# Reading a protein surface: greasy grooves, acidic edges and a proline loop

How do you hold on to a surface that is oily in one place and negatively charged in another? That is the problem posed by this site on the target, a putative gamma-glutamylcyclotransferase from a Gammaproteobacteria bacterium. Aromatic and small greasy side chains line a groove, glutamates sit along one edge, and a loop rich in proline and glycine closes the other side. A binder needs oily side chains and positive charges, each in the right place.

Nothing here has been measured: the structures are computed, and every statement about binding is a computational prediction.

Target sequence: MNLFVFGTLMVPRVMHAVCGFAAVAEPAVLDGHRRRRVRGEVYPGIVVSHGDRVDGMLYRGVTDRQLARLDVFEGEMYCRSVVEVDAGSSRVKAYVYLMAPEFIDALSDDDWSLDVFVTEGLAGFLAAYPGFDCTAAGHD

Starting binder sequence: MILRVRFIRKVSEEDKVRIRDRLLRIALIMDPEDSEEVVRKILENLEDADEGSEFDIDVGDDEEIFRRQKFIFSRNLRRYMEFRRVDEEEQ

The starting binder is a small helical protein. Its third helix does most of the work. There, F71 and I72 meet the target's greasy groove (V72, F73, F125, Y129, F132), while R68 and E64 lie along the loop at P130. At the acidic edge, R75 pairs with the target's E74, and R79 with E76 and E102. The first helix adds I29 over A68, V72 and F132, and R22 beside E76. Each variant below is compared with the parent sequence, the best design so far.

## R22→K with R78→W

If we make R22→K and R78→W together, do we lose affinity? Yes, predicted affinity falls a long way. On the binder's first helix, K22 stays beside the target's E76 and forms a salt bridge with it. In the loop after the third helix, W78 loses the backbone hydrogen bond to E76 and the contact with M77, though it still touches F103. Neighboring R79 also loses its backbone hydrogen bond to E76. The bulky, uncharged tryptophan may disturb this edge, but the pair leaves the blame unassigned. The parent sequence stands.

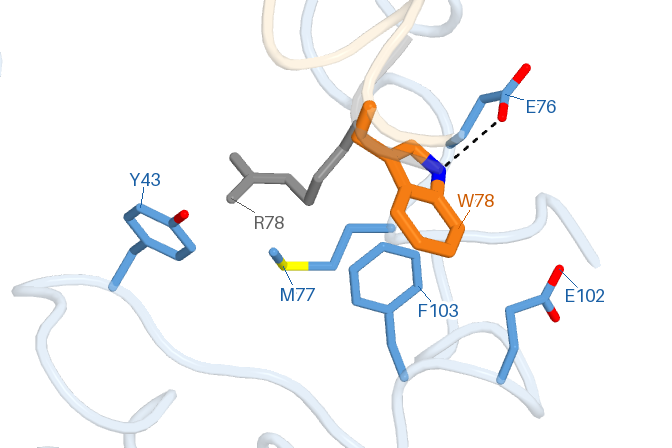
In this close-up of R78→W, the old side chain is gray, the new one orange, and the target's Y43, E76, M77, E102 and F103 blue. Throughout, dashed lines are the polar contacts of just the one model drawn; the text follows the consensus of the predictions, so the two can differ.

## I29→Y

Identify the impact of I29→Y on the binding strength of this binder. Predicted binding strength decreases, and by a lot. This first-helix residue covers the target's A68, V72 and F132; tyrosine keeps all three and adds R69. The losses are elsewhere: binder residues R67 and R68 drop their hydrogen bonds to the target backbone at A127 and G131. Tyrosine is probably too large for this spot. The parent sequence is unchanged.

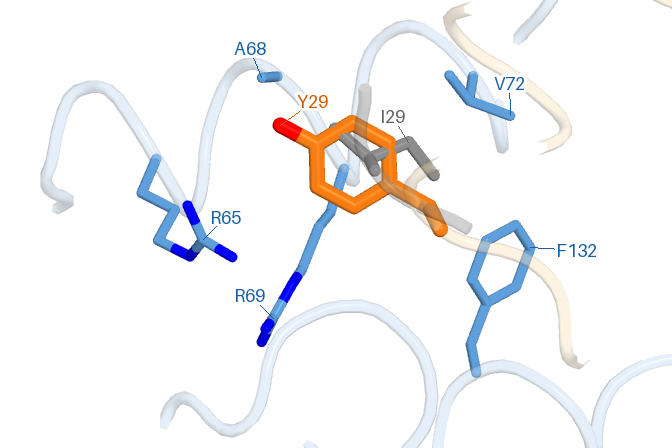
I29→Y is shown with the target's R65, A68, R69, V72 and F132.

## R22→Q with E64→A

True or false: the variant with R22→Q and E64→A binds the target less tightly than the parent sequence does. True; it is predicted to bind far less tightly. Both side chains shrink back from the target, Q22 from E76 and A64 from P130. Glutamine also lacks the positive charge that suits a glutamate, a likely part of the cost, although the two mutations are not separated here. Neither is kept.

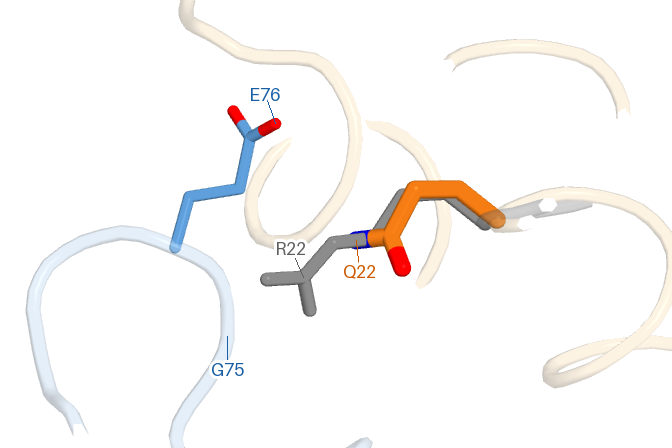
R22→Q is shown with the target's G75 and E76.

## L77→V with R79→D

Would a variant carrying L77→V and R79→D bind the target less well than the parent sequence? Yes, much less well, by prediction. Residue 77, near the end of the third helix, has only a marginal contact with E76 before and after. R79, in the loop that follows, changes more: its salt bridges with E76 and E102 vanish, and D79 places a negative charge near E76. Repulsion is a reasonable inference. R75 loses its salt bridge with E74 too. The parent sequence remains in place.

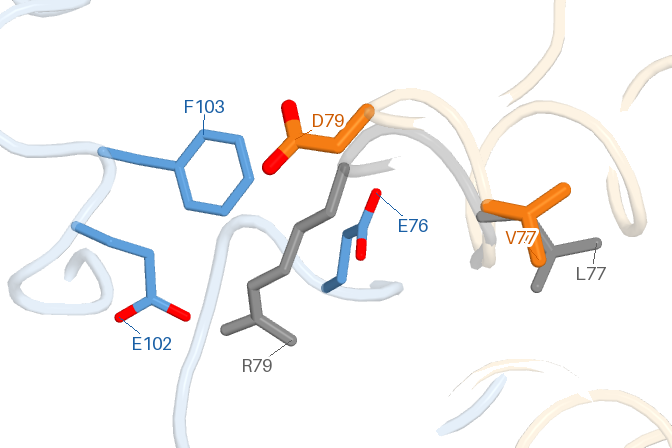
R79→D and L77→V are shown with the target's E76, E102 and F103.

## E64→T

Give me a call on E64→T: keep, cut, or indifferent? Indifferent; predicted binding is flat. Residue 64 sits on the third helix over the target's P130, and threonine rests against that proline just as glutamate does. Since proline has no charge to answer, the glutamate's own charge may matter little here. With no gain to bank, the parent sequence keeps E64.

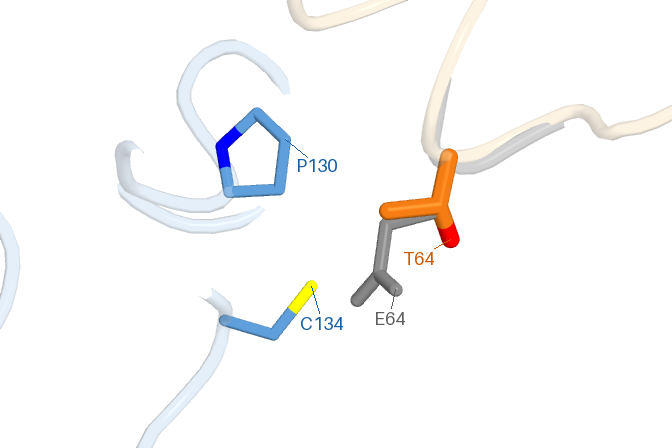
E64→T is shown with the target's P130 and C134.

## R25→W with F71→H

Describe how the variant with R25→W and F71→H binds the target compared with the parent sequence. It is predicted to bind far more weakly, and the model cannot settle on how it docks, so its new contacts can't be read. In the parent, R25 on the first helix has only a slight contact with V72, whereas F71 on the third lies among F73, F125 and Y129. Histidine is more polar than phenylalanine, which probably suits that greasy setting poorly. Still, the mutations came as a pair, and both are dropped.

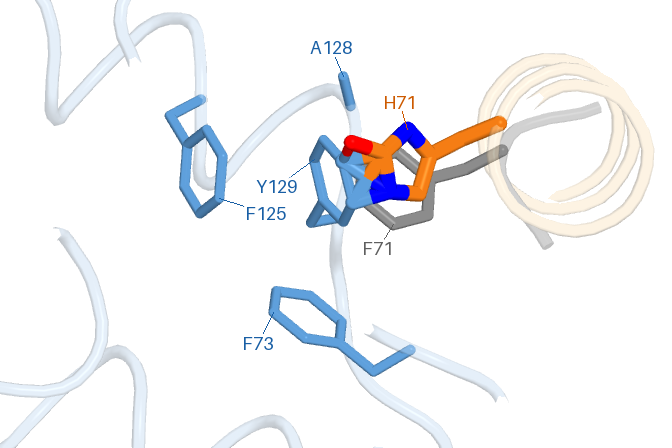
F71→H is shown with the target's F73, F125, A128 and Y129.

## R68→Q with N76→L

If we make R68→Q and N76→L, do we lose affinity? Yes, the predicted loss is large, and again no reliable docked arrangement emerges. Both residues are on the third helix. R68 touches P130, G131 and F132 and hydrogen-bonds to the backbone of G131; N76 hydrogen-bonds to the backbone of V72. Leucine's side chain cannot form hydrogen bonds, so the second change may well hurt, but the pair does not isolate it. The parent sequence carries on.

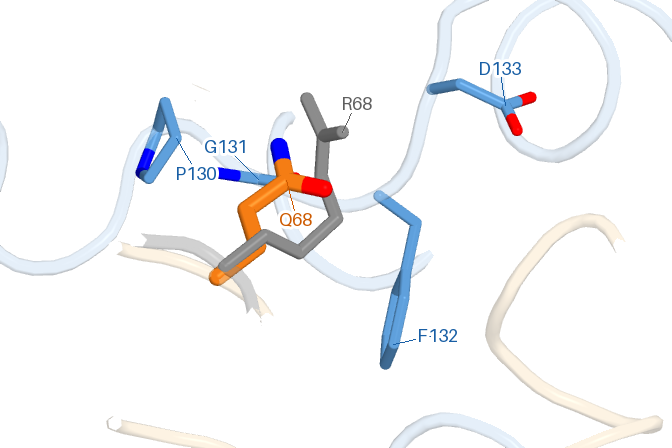
R68→Q, laid onto the earlier design's pose, is shown with the target's P130, G131, F132 and D133.

## F71→K with N76→W

Identify the impact of F71→K and N76→W on binding strength. The prediction is a large decrease, once more without a trustworthy pose. The parent's F71 fills the space between F73, F125 and Y129, and N76 lies against V72 while bonding to its backbone. A charged lysine is a poor match for aromatic neighbors, which plausibly accounts for some of the damage. Tryptophan's share is unknown. Neither mutation goes forward.

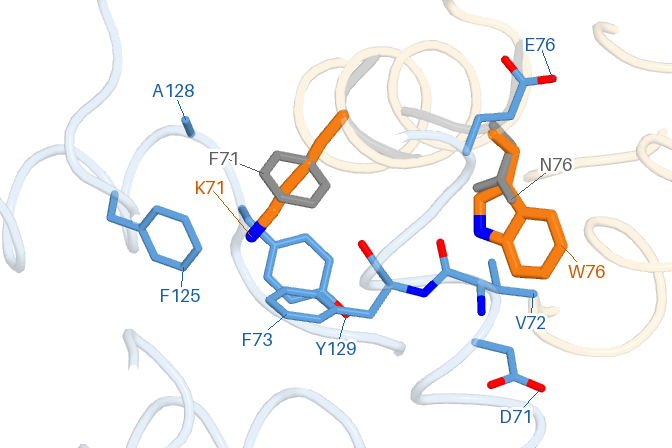
N76→W and F71→K, laid onto the earlier design's pose, are shown with the target's D71, V72, F73, E76, F125, A128 and Y129.

## I29→V with Q69→T

True or false: the variant with I29→V and Q69→T binds the target less tightly than the parent sequence does. False; it is predicted to bind more tightly. V29 keeps its hold on A68, V72 and F132 and adds R69. Residue 69, on the third helix, has no steady contact with the target either way. Binder residue R68 actually gives up contacts with G131 and F132, so the contacts don't fully explain the gain, nor can it be credited to one mutation. Both changes enter the new parent sequence.

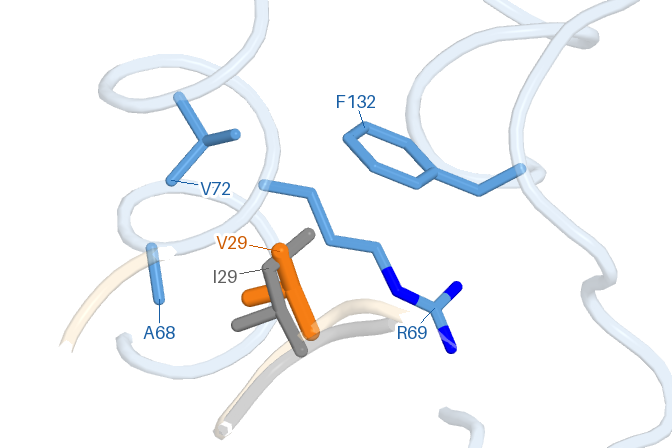
I29→V is shown with the target's A68, R69, V72 and F132.

## V29→W with R67→V

Would V29→W plus R67→V make a variant that binds less well than the parent sequence? Yes, far less well by prediction, with no dependable pose. The parent's V29 sits over A68, R69, V72 and F132, and R67 on the third helix hydrogen-bonds to the backbone of A127. Tryptophan, like the earlier tyrosine, may be too big for position 29, while valine's side chain cannot replace the hydrogen bond. Which matters more is unresolved. V29 and R67 stay.

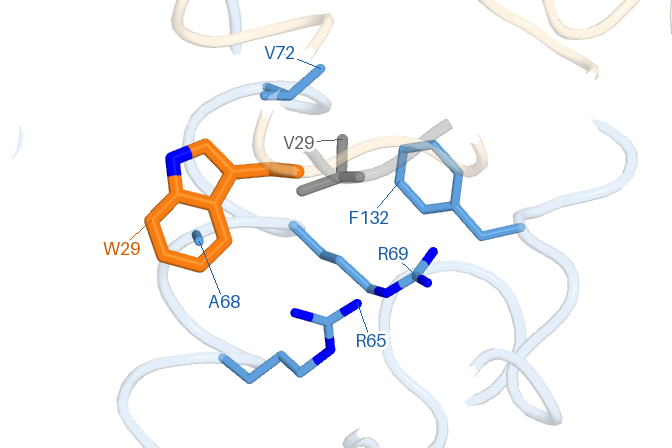
V29→W is shown with the target's R65, A68, R69, V72 and F132.

## R22→L

Give me a call on R22→L: keep, cut, or indifferent? Cut; predicted binding worsens. This time the mutation stands alone. Leucine still lies against the target's E76, so contact is not what disappears. Charge is: an oily side chain offers a glutamate no electrostatic partner, the likeliest reason for the drop. The parent sequence retains R22.

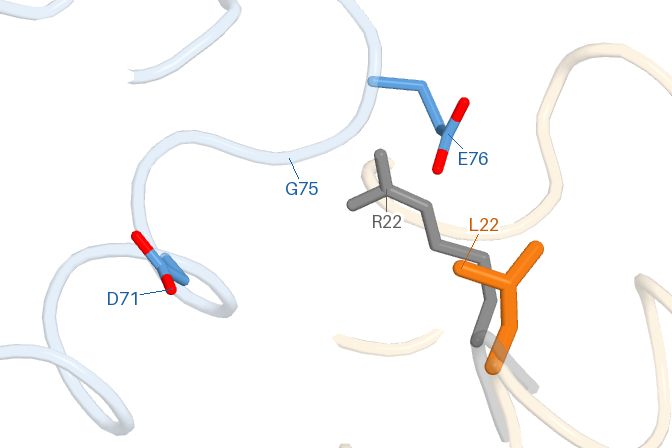
R22→L is shown with the target's D71, G75 and E76.

## D34→E with E64→N

Describe how the variant with D34→E and E64→N binds the target compared with the parent sequence. It is predicted to bind more tightly. N64 continues to touch P130, and neighboring R67 now touches it as well. E34, on the second helix, comes near the target's D133, a like charge that would not be expected to help. The contacts leave the source of the improvement open, and the pair earns it jointly. Both mutations join the parent sequence.

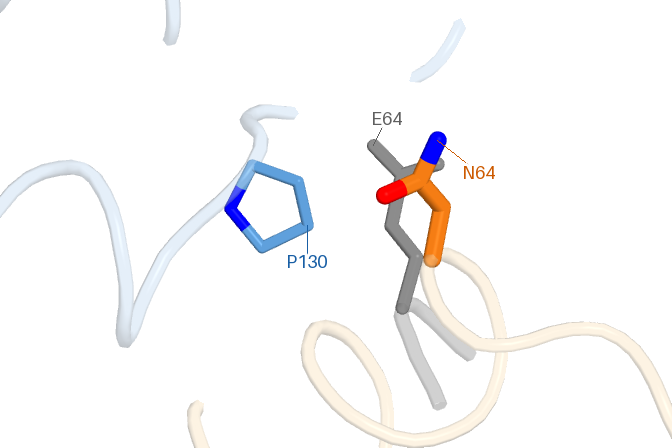
E64→N is shown with the target's P130.

## R22→H with R68→Y

If we make R22→H and R68→Y, do we lose affinity? Yes, and the predicted fall is large. H22 has little left of the contact with E76. Y68 spreads over Y129, P130, G131, F132 and C134, but gives up arginine's hydrogen bond to the backbone of G131. More contacts evidently do not guarantee a better prediction. Histidine is mostly uncharged at neutral pH, so a weaker attraction to E76 may contribute. The parent sequence is untouched.

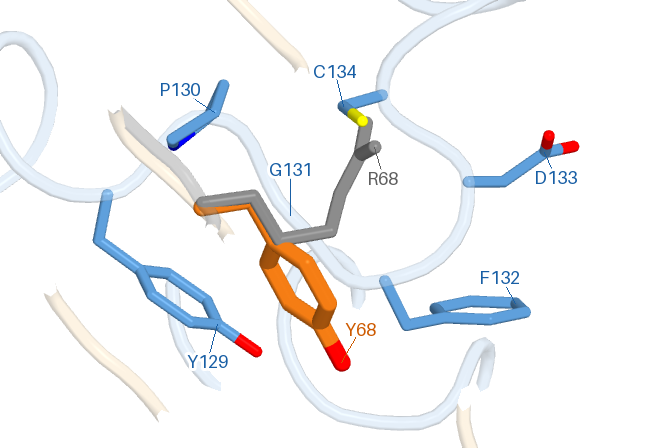
R68→Y is shown with the target's Y129, P130, G131, F132, D133 and C134.

## R22→A with F71→Q

Identify the impact of R22→A and F71→Q on binding strength. Predicted binding strength decreases sharply. A22 has no steady contact with the target, and Q71 keeps Y129 but loses F73 and F125. The disturbance spreads: I72 leaves V72, and R75 loses its salt bridge with E74. Swapping a greasy ring for a polar chain among aromatics is a probable cause, alongside the missing charge at position 22. The parent sequence holds.

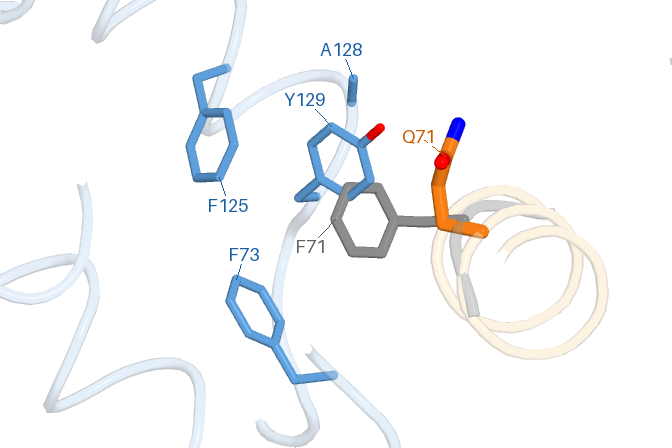
F71→Q is shown with the target's F73, F125, A128 and Y129.

## R68→L

True or false: the R68→L variant binds the target less tightly than the parent sequence does. False; the prediction is tighter binding. Leucine gives up the hydrogen bond to the backbone of G131 but settles against Y129, P130, F132 and C134. Nearby, N64 reaches C134 and F71 reaches A128, while R79 loses its salt bridge with E76. An oily side chain plausibly suits this largely greasy patch better than a charged one. L68 becomes part of the parent sequence.

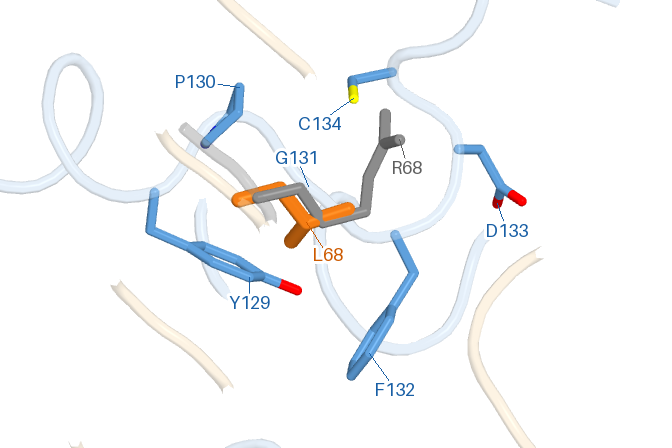
R68→L is shown with the target's Y129, P130, G131, F132, D133 and C134.

## R22→K with R78→Q

Would a variant with R22→K and R78→Q bind less well than the parent sequence? No, about as well, by prediction. K22 preserves both the positive charge and the contact with E76. Q78 keeps only F103, losing a salt bridge with E41, a hydrogen bond to Y43 and the backbone hydrogen bond to E76. On paper that is a lot to lose, and the contacts don't explain why the prediction is level. Perhaps those interactions contribute little. The parent sequence keeps both arginines.

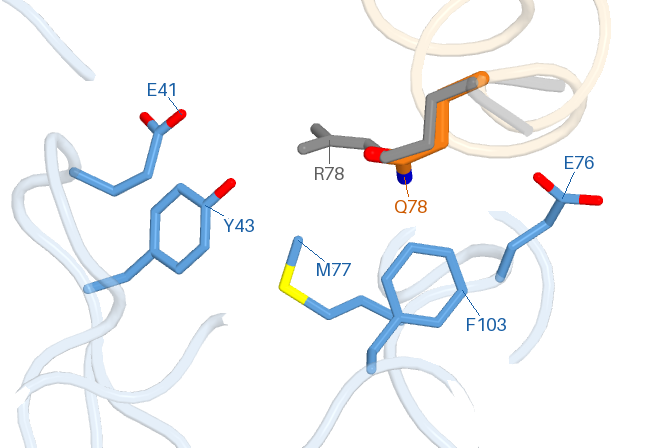
R78→Q is shown with the target's E41, Y43, E76, M77 and F103.

## L68→Y

Give me a call on L68→Y: keep, cut, or indifferent? Cut; binding is predicted to worsen. Tyrosine retains all of leucine's contacts and adds G131, yet V29 and M30 both lose F132, and F71 loses A128. The larger, more polar side chain may unsettle its neighbors. L68 stays.

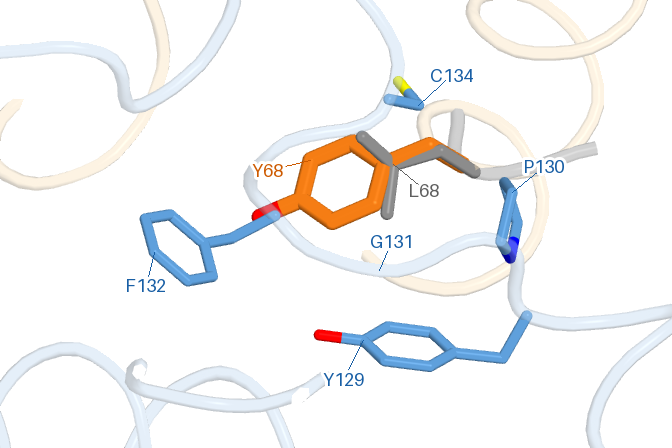
L68→Y is shown with the target's Y129, P130, G131, F132 and C134.

The best design overall therefore carries I29→V, D34→E, E64→N, R68→L and Q69→T, and is predicted to bind far more tightly than the starting binder.

Final binder sequence: MILRVRFIRKVSEEDKVRIRDRLLRIALVMDPEESEEVVRKILENLEDADEGSEFDIDVGDDENIFRLTKFIFSRNLRRYMEFRRVDEEEQ

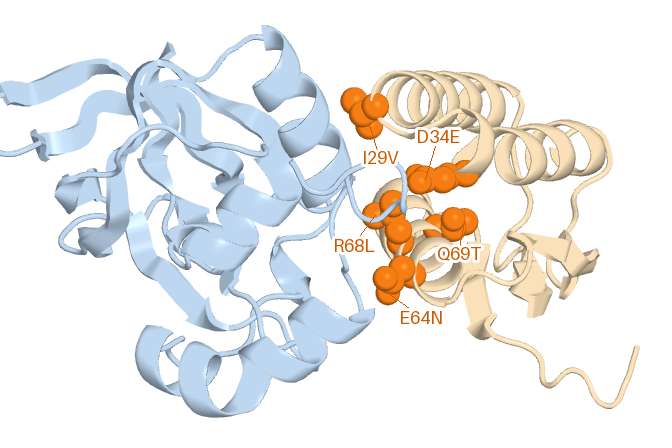
The whole final complex has the target in pale blue and the binder in pale orange, with side chains that differ from the start as orange spheres.

## What this target wants from a binder

The predictions favor a greasy center with positive charges around it. At position 71, facing F73, F125 and Y129, they favor phenylalanine; histidine, lysine and glutamine all appeared in much weaker variants, though always with a second mutation. Position 68, against Y129, P130 and F132, favors leucine, with tyrosine worse when tested alone. Position 29 seems to want a compact greasy residue: valine came in with an improved pair, while tyrosine alone did badly and tryptophan failed in company.

Near E76, position 22 appears to need a positive charge. Leucine alone weakened the prediction, and lysine was tolerated in one pair. Arginine also looks sensible at 79, between E76 and E102, where aspartate is best avoided, although it was tested only alongside another change. Position 78 is less clear: glutamine was tolerated and tryptophan was not, each paired with K22.

Position 64, over P130, is more forgiving: threonine was neutral and asparagine arrived with a gain. N76 and R67, which hydrogen-bond to the target's backbone, are prudent to keep, but neither was tested alone. Above all, the predictions warn against judging a mutation by how much it touches: tyrosine at 29 and at 68 gained contacts and still lost ground.